A methionine on one of the target's helices lay at the heart of this binding site, where both helices of a 68-residue minibinder met its flexible, nonpolar side chain. The target was a DUF2383 domain-containing protein from Eubacteriales. Every structure and binding outcome described here was computed, not measured.

The target sequence was: MQDTELLQFVHETAEMGIEGLQNVVGQADDRLRESIHSQISEYENISRRSAQMLRSKGETPKEPALMARVSSEVMSTVQTLADPSSSKIAEMVIKGNQMGITKGLKHLHDYAGNDSQVRSLAEELLATEQSNVEQMKPFL

The binder began as: SRLERLIERVSNALEPLQREYDRQAADVADGDDGADPQEVDMMESHLEWNYAILDWMYELLERERAAQ

This is the structural model for those sequences.
Amino acid sequence: MQDTELLQFVHETAEMGIEGLQNVVGQADDRLRESIHSQISEYENISRRSAQMLRSKGETPKEPALMARVSSEVMSTVQTLADPSSSKIAEMVIKGNQMGITKGLKHLHDYAGNDSQVRSLAEELLATEQSNVEQMKPFL
Amino acid sequence: SRLERLIERVSNALEPLQREYDRQAADVADGDDGADPQEVDMMESHLEWNYAILDWMYELLERERAAQ
């Protein structure tokens, strides 16, 4: 896995984190919602930085249209559901973070590039996901 | 019920993504250099997340039926 491949993974993972959190944020109570908005801001920062690094390397962030269409349809549907418990929302957020953590660990292991800024950003994404899992535990 | 219709709507929205994932995953397994393993990986993540959403909706449906 080379620089731009790892950066695409980082960008796509951050965007999916934003999208997944947006799926559930409208259902959260005030305290949980504040935590989720903070997490969205963290992922937005990582998304912007990975996109900037991609452009500096002559690439653009990928955004597959089919996945975007599915996400839009699911989000509009989920926003109409009955109010779930904070425990269920926290469970969903933890599940999403753990998928990203597992894939991030594998990609960092497979990374064969030598750009320390790229590696550092991928490590930051991983640390952010781990911290967000810890932030959700009290809501379980 | 309304919840059953919402579940069907989400399931229907996921069908094209599931089909594309299945097709590209087979191409990656066959070593097709036109297939992109990173795209397959991201489709897998989207499917896993949205199946977790469906599981949640089925839990809500179970509660609704148990309350009747």

That methionine was the target's M67. The binder's first helix ran along the target from L66 to T80, while its second crossed a broader surface that included M16, M92 and K103. Each variant carried one swap in the binder and was compared with the reference, meaning the best design up to that point.

The first swap, R9N, replaced a first-helix arginine that formed a salt bridge with the target's E73. Predicted affinity came out flat, and the starting design remained the reference. The short, neutral asparagine found no lasting partner, which suggested that the salt bridge had contributed little.

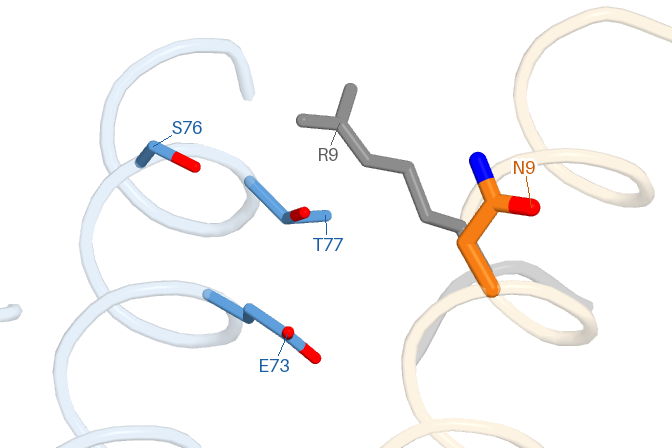
R9N is shown with the old side chain in gray, the new one in orange, and target residues E73, S76 and T77 in blue. Here and below, any dashes link polar atoms that lie close in one sampled model; the text goes by what most predictions agree on, which may be fewer bonds.

P37D changed a proline at the start of the second helix that had no stable contact with the target. The swap was predicted to be affinity-neutral and was set aside. Aspartate did not engage the target either. The binder's W49 lost contact with target G96, at no apparent cost.

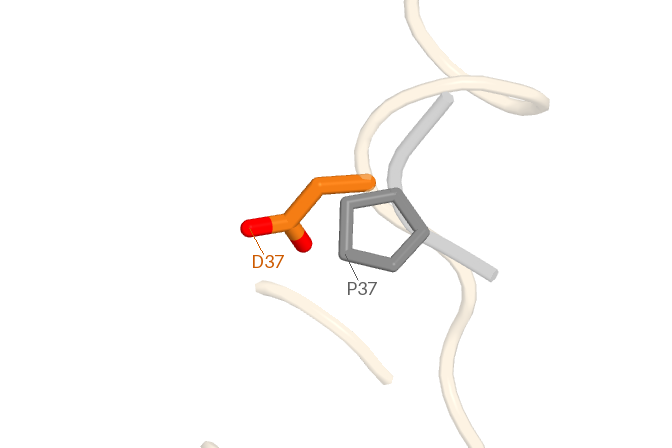
P37D is shown with no target residue near enough to draw.

D41E lengthened a second-helix aspartate that lay against the target's K103, holding it through a salt bridge and a backbone hydrogen bond. As a result of the swap, the design gained predicted affinity and became the reference. Glutamate gave up the salt bridge but stayed against K103, and it also reached target H107, packing and hydrogen bonding there. Elsewhere, binder Q38 met target Q8, binder M42 met target K62, and binder H46 hydrogen bonded to target E12. Since the charge was unchanged, the benefit probably came from the reach of one extra methylene group.

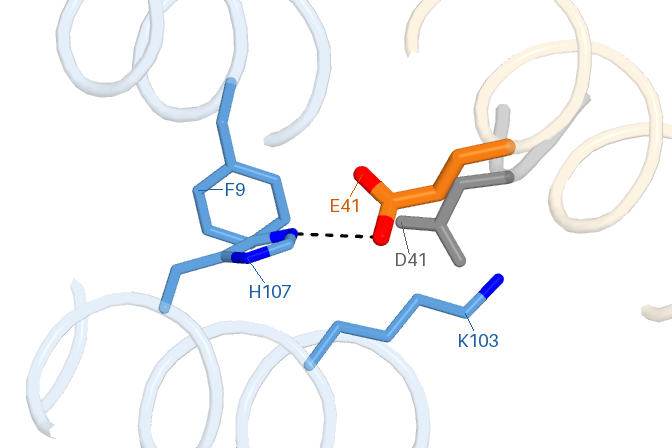
D41E is shown beside target residues F9, K103 and H107.

With E41 in place, R9Y put an aromatic ring where the binder's arginine had paired with target E73. The variant was modelled to be as good a binder as the reference, and was not adopted. Tyrosine rested against E73, while binder R2 lost its hydrogen bond to the backbone of target T80. The new packing may have roughly offset the lost polar contacts.

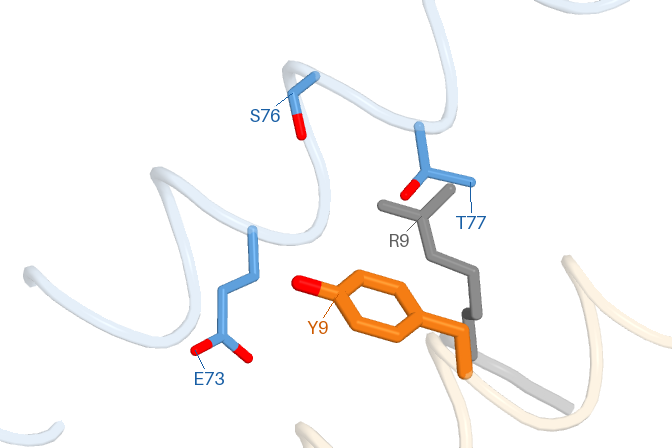
R9Y is shown beside target residues E73, S76 and T77.

A52Q enlarged a second-helix alanine that only grazed the target's M92. Predicted affinity went up, and this variant became the reference. Glutamine lay against target M92 and K95 and hydrogen bonded to the M92 backbone. A turn away, binder W56 gained contact with target Q27 and L81, although binder Q38, M42 and E48 gave up some interactions. Glutamine likely suited this spot because its methylene groups could cover surface that alanine left open while its amide reached the target's main chain.

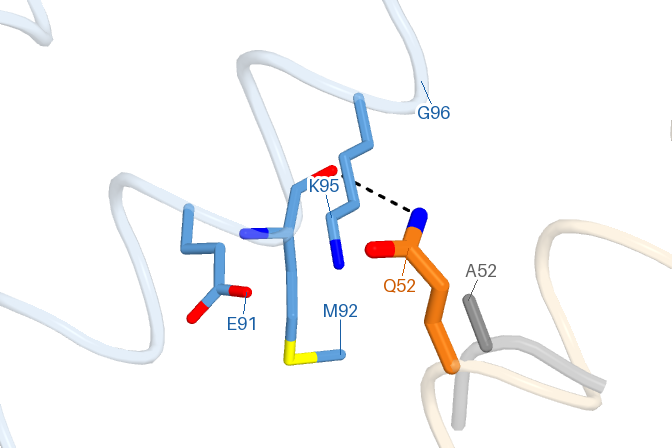
A52Q is shown with target residues E91, M92, K95 and G96.

H46V exchanged a second-helix histidine, nestled against the target's M16 and M67, for a small branched hydrophobe. The prediction classed it as affinity-neutral, so histidine stayed. Valine touched the same methionines, suggesting that they did not require a ring. Other contacts shifted both ways: binder W49 picked up target V24 and V93, for example, while binder L17 lost target M67.

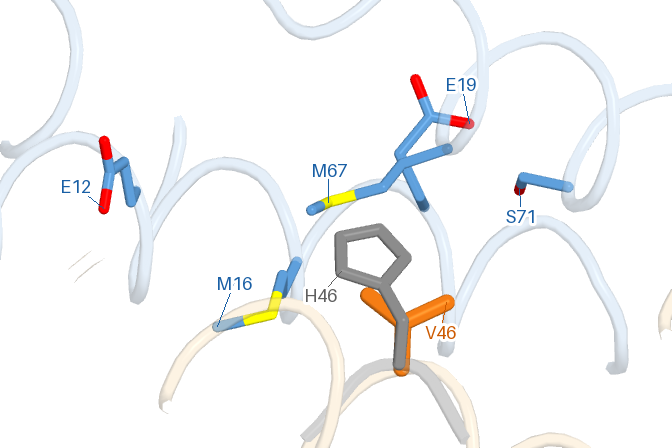
H46V is shown among target residues E12, M16, E19, M67 and S71.

Q38D, early in the second helix, replaced a glutamine that hydrogen bonded to the backbone of the target's E5. Predicted affinity was neither gained nor lost, and the reference stood. Aspartate dropped the hydrogen bond and put a negative charge near that of E5. Both changes would ordinarily be unfavorable, so the contacts did not readily explain the tolerance.

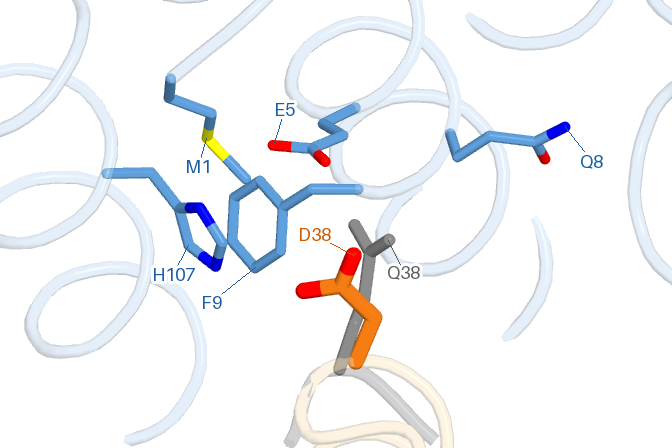
Q38D is shown with target residues M1, E5, Q8, F9 and H107.

L14I altered the branching of a first-helix leucine that just brushed the target's V70. The variant was expected to bind as well as the reference, which was retained. Isoleucine made equally faint contact, probably lying too far from the target for its shape to matter.

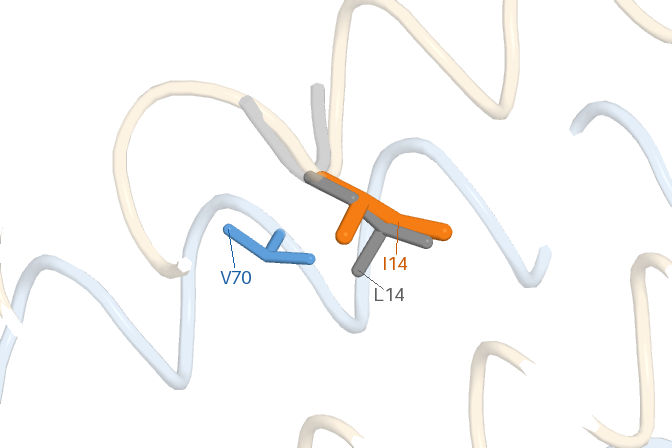
L14I is shown near target residue V70.

R9S shortened the binder's arginine, which in this reference only skimmed the target's E73, S76 and T77. Computed affinity stayed level, and the swap was not kept. Serine hydrogen bonded to E73. With asparagine, tyrosine and serine all faring like arginine, the nature of the contact here seemed to count for little.

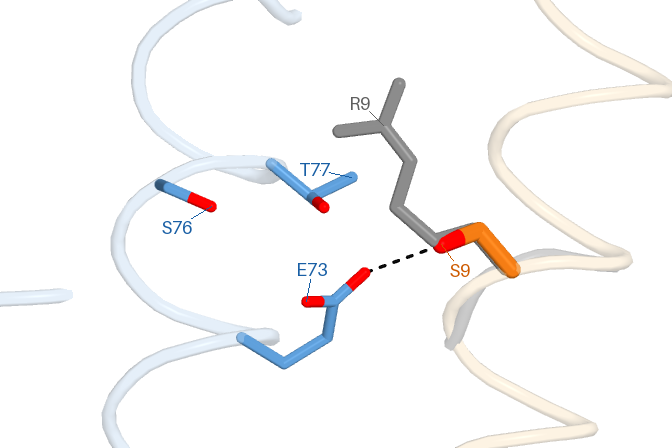
R9S is shown beside target residues E73, S76 and T77.

E20M removed the charge from a first-helix position where glutamate leaned on the target's L66. The swap was modelled as affinity-neutral and left behind. Methionine leaned on the same leucine and found nothing more. A nonpolar residue is a natural partner for leucine, but the carbon stem of glutamate may already have served that purpose.

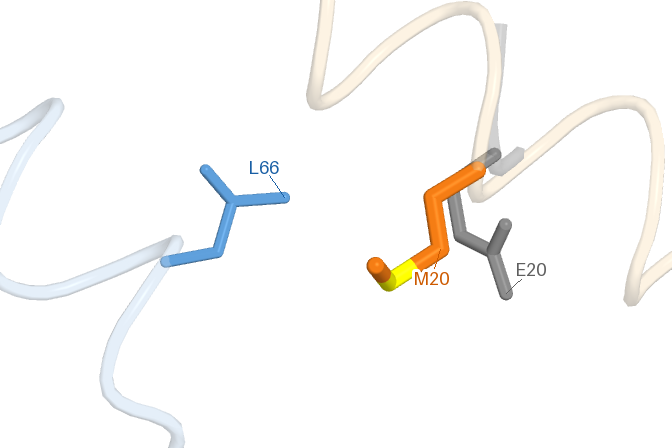
E20M is shown next to target residue L66.

R63E reversed the charge of an arginine late in the second helix that made glancing contact with the target's D83. The swap brought no predicted gain or loss of affinity, so arginine remained. Glutamate had no persistent target contact, and there were small rearrangements elsewhere, such as binder W49 taking over from binder S45 against target M16. An exposed side chain at the rim could presumably turn away from a like charge.

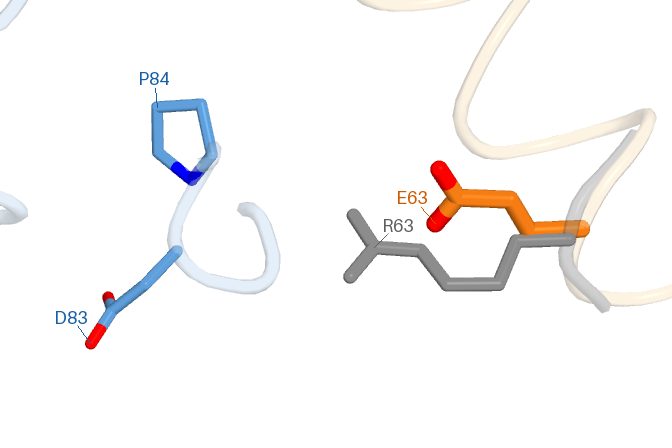
R63E is shown with target residues D83 and P84.

R2K kept the positive charge near the start of the first helix, where arginine hydrogen bonded to the target's T80. In predicted binding the variant matched the reference and did not replace it. Lysine held no steady contact, implying that this peripheral hydrogen bond was dispensable.

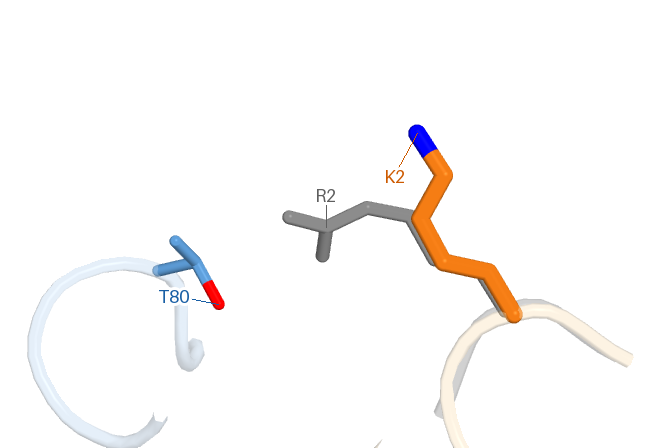
R2K is shown near target residue T80.

M42N put a small polar residue in place of a second-helix methionine that lay against the target's E12, P64 and M67. The affinity prediction was flat, and methionine was kept. Asparagine still touched E12 and M67 but not P64, and binder E39 came close to the like charge of target E12. The packing that survived may have been enough.

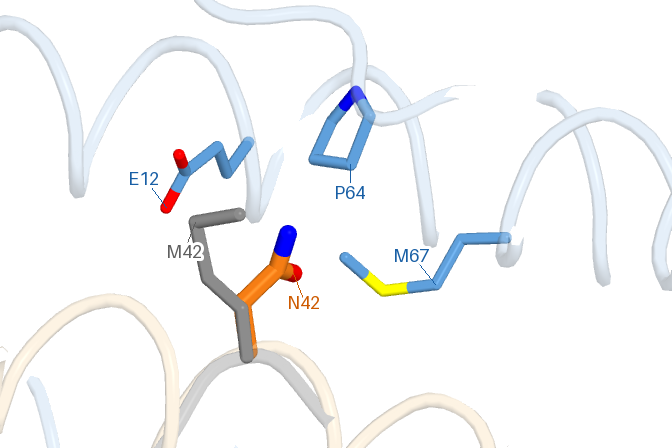
M42N is shown among target residues E12, P64 and M67.

Q52N trimmed a methylene group from the binder glutamine that touched the target's M92 and K95 and hydrogen bonded to the M92 backbone. The swap was predicted to be affinity-reducing, so glutamine stayed. Asparagine lost the hydrogen bond and scarcely reached either residue, and binder W56 parted from target Q27. New contacts elsewhere, including a salt bridge from binder E48 to target K103, did not make up the difference. As both alanine and asparagine fell short, this position appeared to need glutamine's length, with an amide alone being insufficient.

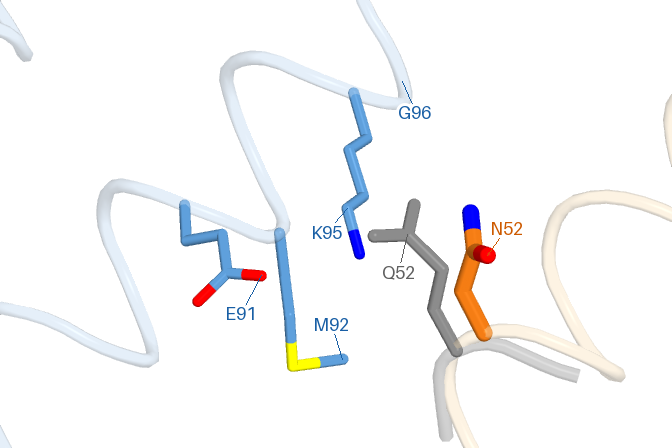
Q52N is shown with target residues E91, M92, K95 and G96.

Q38L placed a hydrophobic side chain where the binder's glutamine hydrogen bonded to the backbone of target E5. As a result, predicted affinity rose, and the variant became the reference. Leucine traded the hydrogen bond for packing against target Q8 and F9, and binder M42 gained contact with target F9 and M16. The gain came even though binder E39 approached target E12 and binder W56 lost target P84. Covering the phenylalanine was the likely benefit, which would also explain why glutamine and aspartate, neither of which packed there, had fared alike.

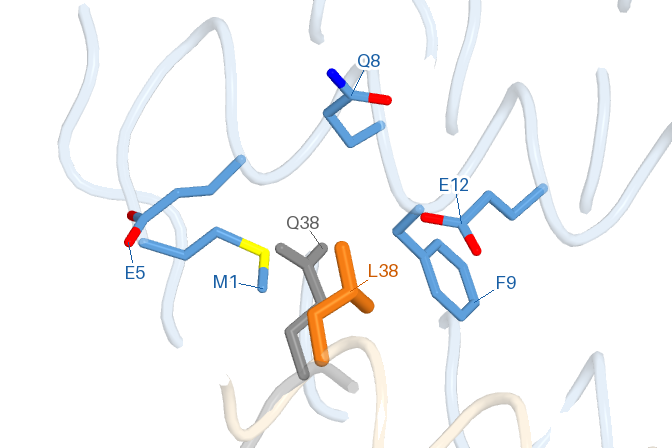
Q38L is shown with target residues M1, E5, Q8, F9 and E12.

L6I reshaped a first-helix leucine that sat against the target's T77. The variant was computed to be as good a binder as the reference, and leucine was retained. Isoleucine sat against the same threonine, and binder M57 added contact with target V78. Either isomer seemed able to cover this patch.

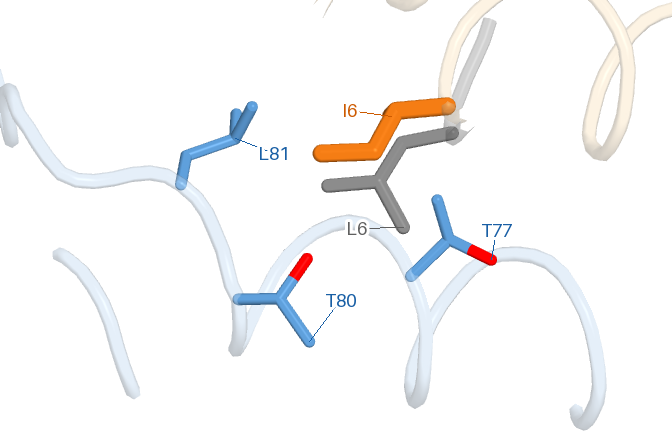
L6I is shown beside target residues T77, T80 and L81.

A13I added bulk to a first-helix alanine that touched the target's E73. Predicted affinity was essentially unchanged, and the reference held. Isoleucine reached target V70 as well as E73, but binder H46 lost both its contact with V70 and its hydrogen bond to the backbone of target M67. Binder M42 also left target F9. The larger side chain may simply have gained packing at the expense of other residues.

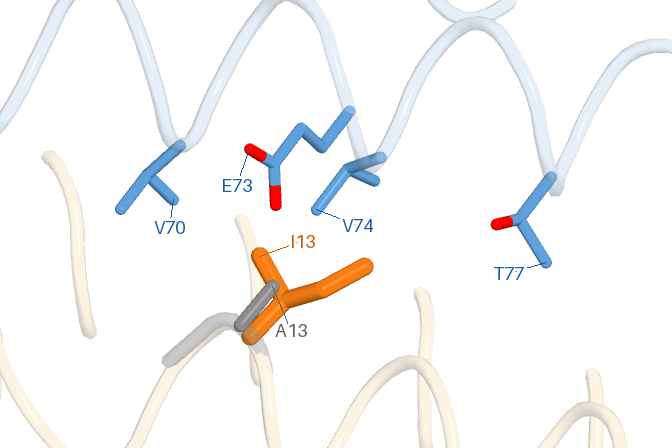
A13I is shown among target residues V70, E73, V74 and T77.

The best design overall carried D41E, A52Q and Q38L, all on the second helix, and was predicted to bind far better than the starting design.

Its sequence was: SRLERLIERVSNALEPLQREYDRQAADVADGDDGADPLEVEMMESHLEWNYQILDWMYELLERERAAQ

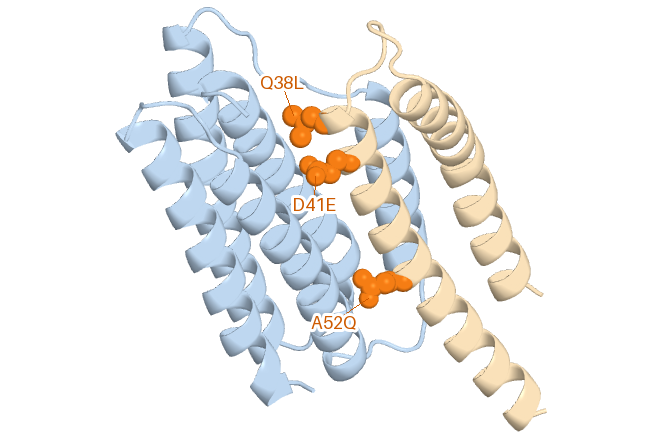
The final complex is shown with the target in pale blue, the binder in pale orange, and the side chains changed by Q38L, D41E and A52Q as orange spheres.

Against this target, the predictions favored second-helix side chains that reached neighboring surface with suitable chemistry. These were a hydrophobic leucine at binder position 38 for target Q8 and F9, a glutamate at 41 long enough to span target K103 and H107, and a glutamine at 52 for target K95 and the M92 backbone.

Around them, binder L17, M42, M43 and H46 enclosed target M67, with smaller residues tolerated at 42 and 46. The bulky binder residues W49, I53 and W56 covered target M92 and its surroundings, while binder D36, E44 and E59 paired with target K62, K103 and K88, respectively. Neither this bulky cluster nor these acids were swapped, so their importance was inferred from contacts alone.

The predictions argued against shortening binder position 52, and offered no reward for the swaps tried along the first helix or at positions 37 and 63. They favored keeping the nonpolar cover over the target's methionines, with leucine in preference to a polar residue at 38 and the longer polar side chains at 41 and 52.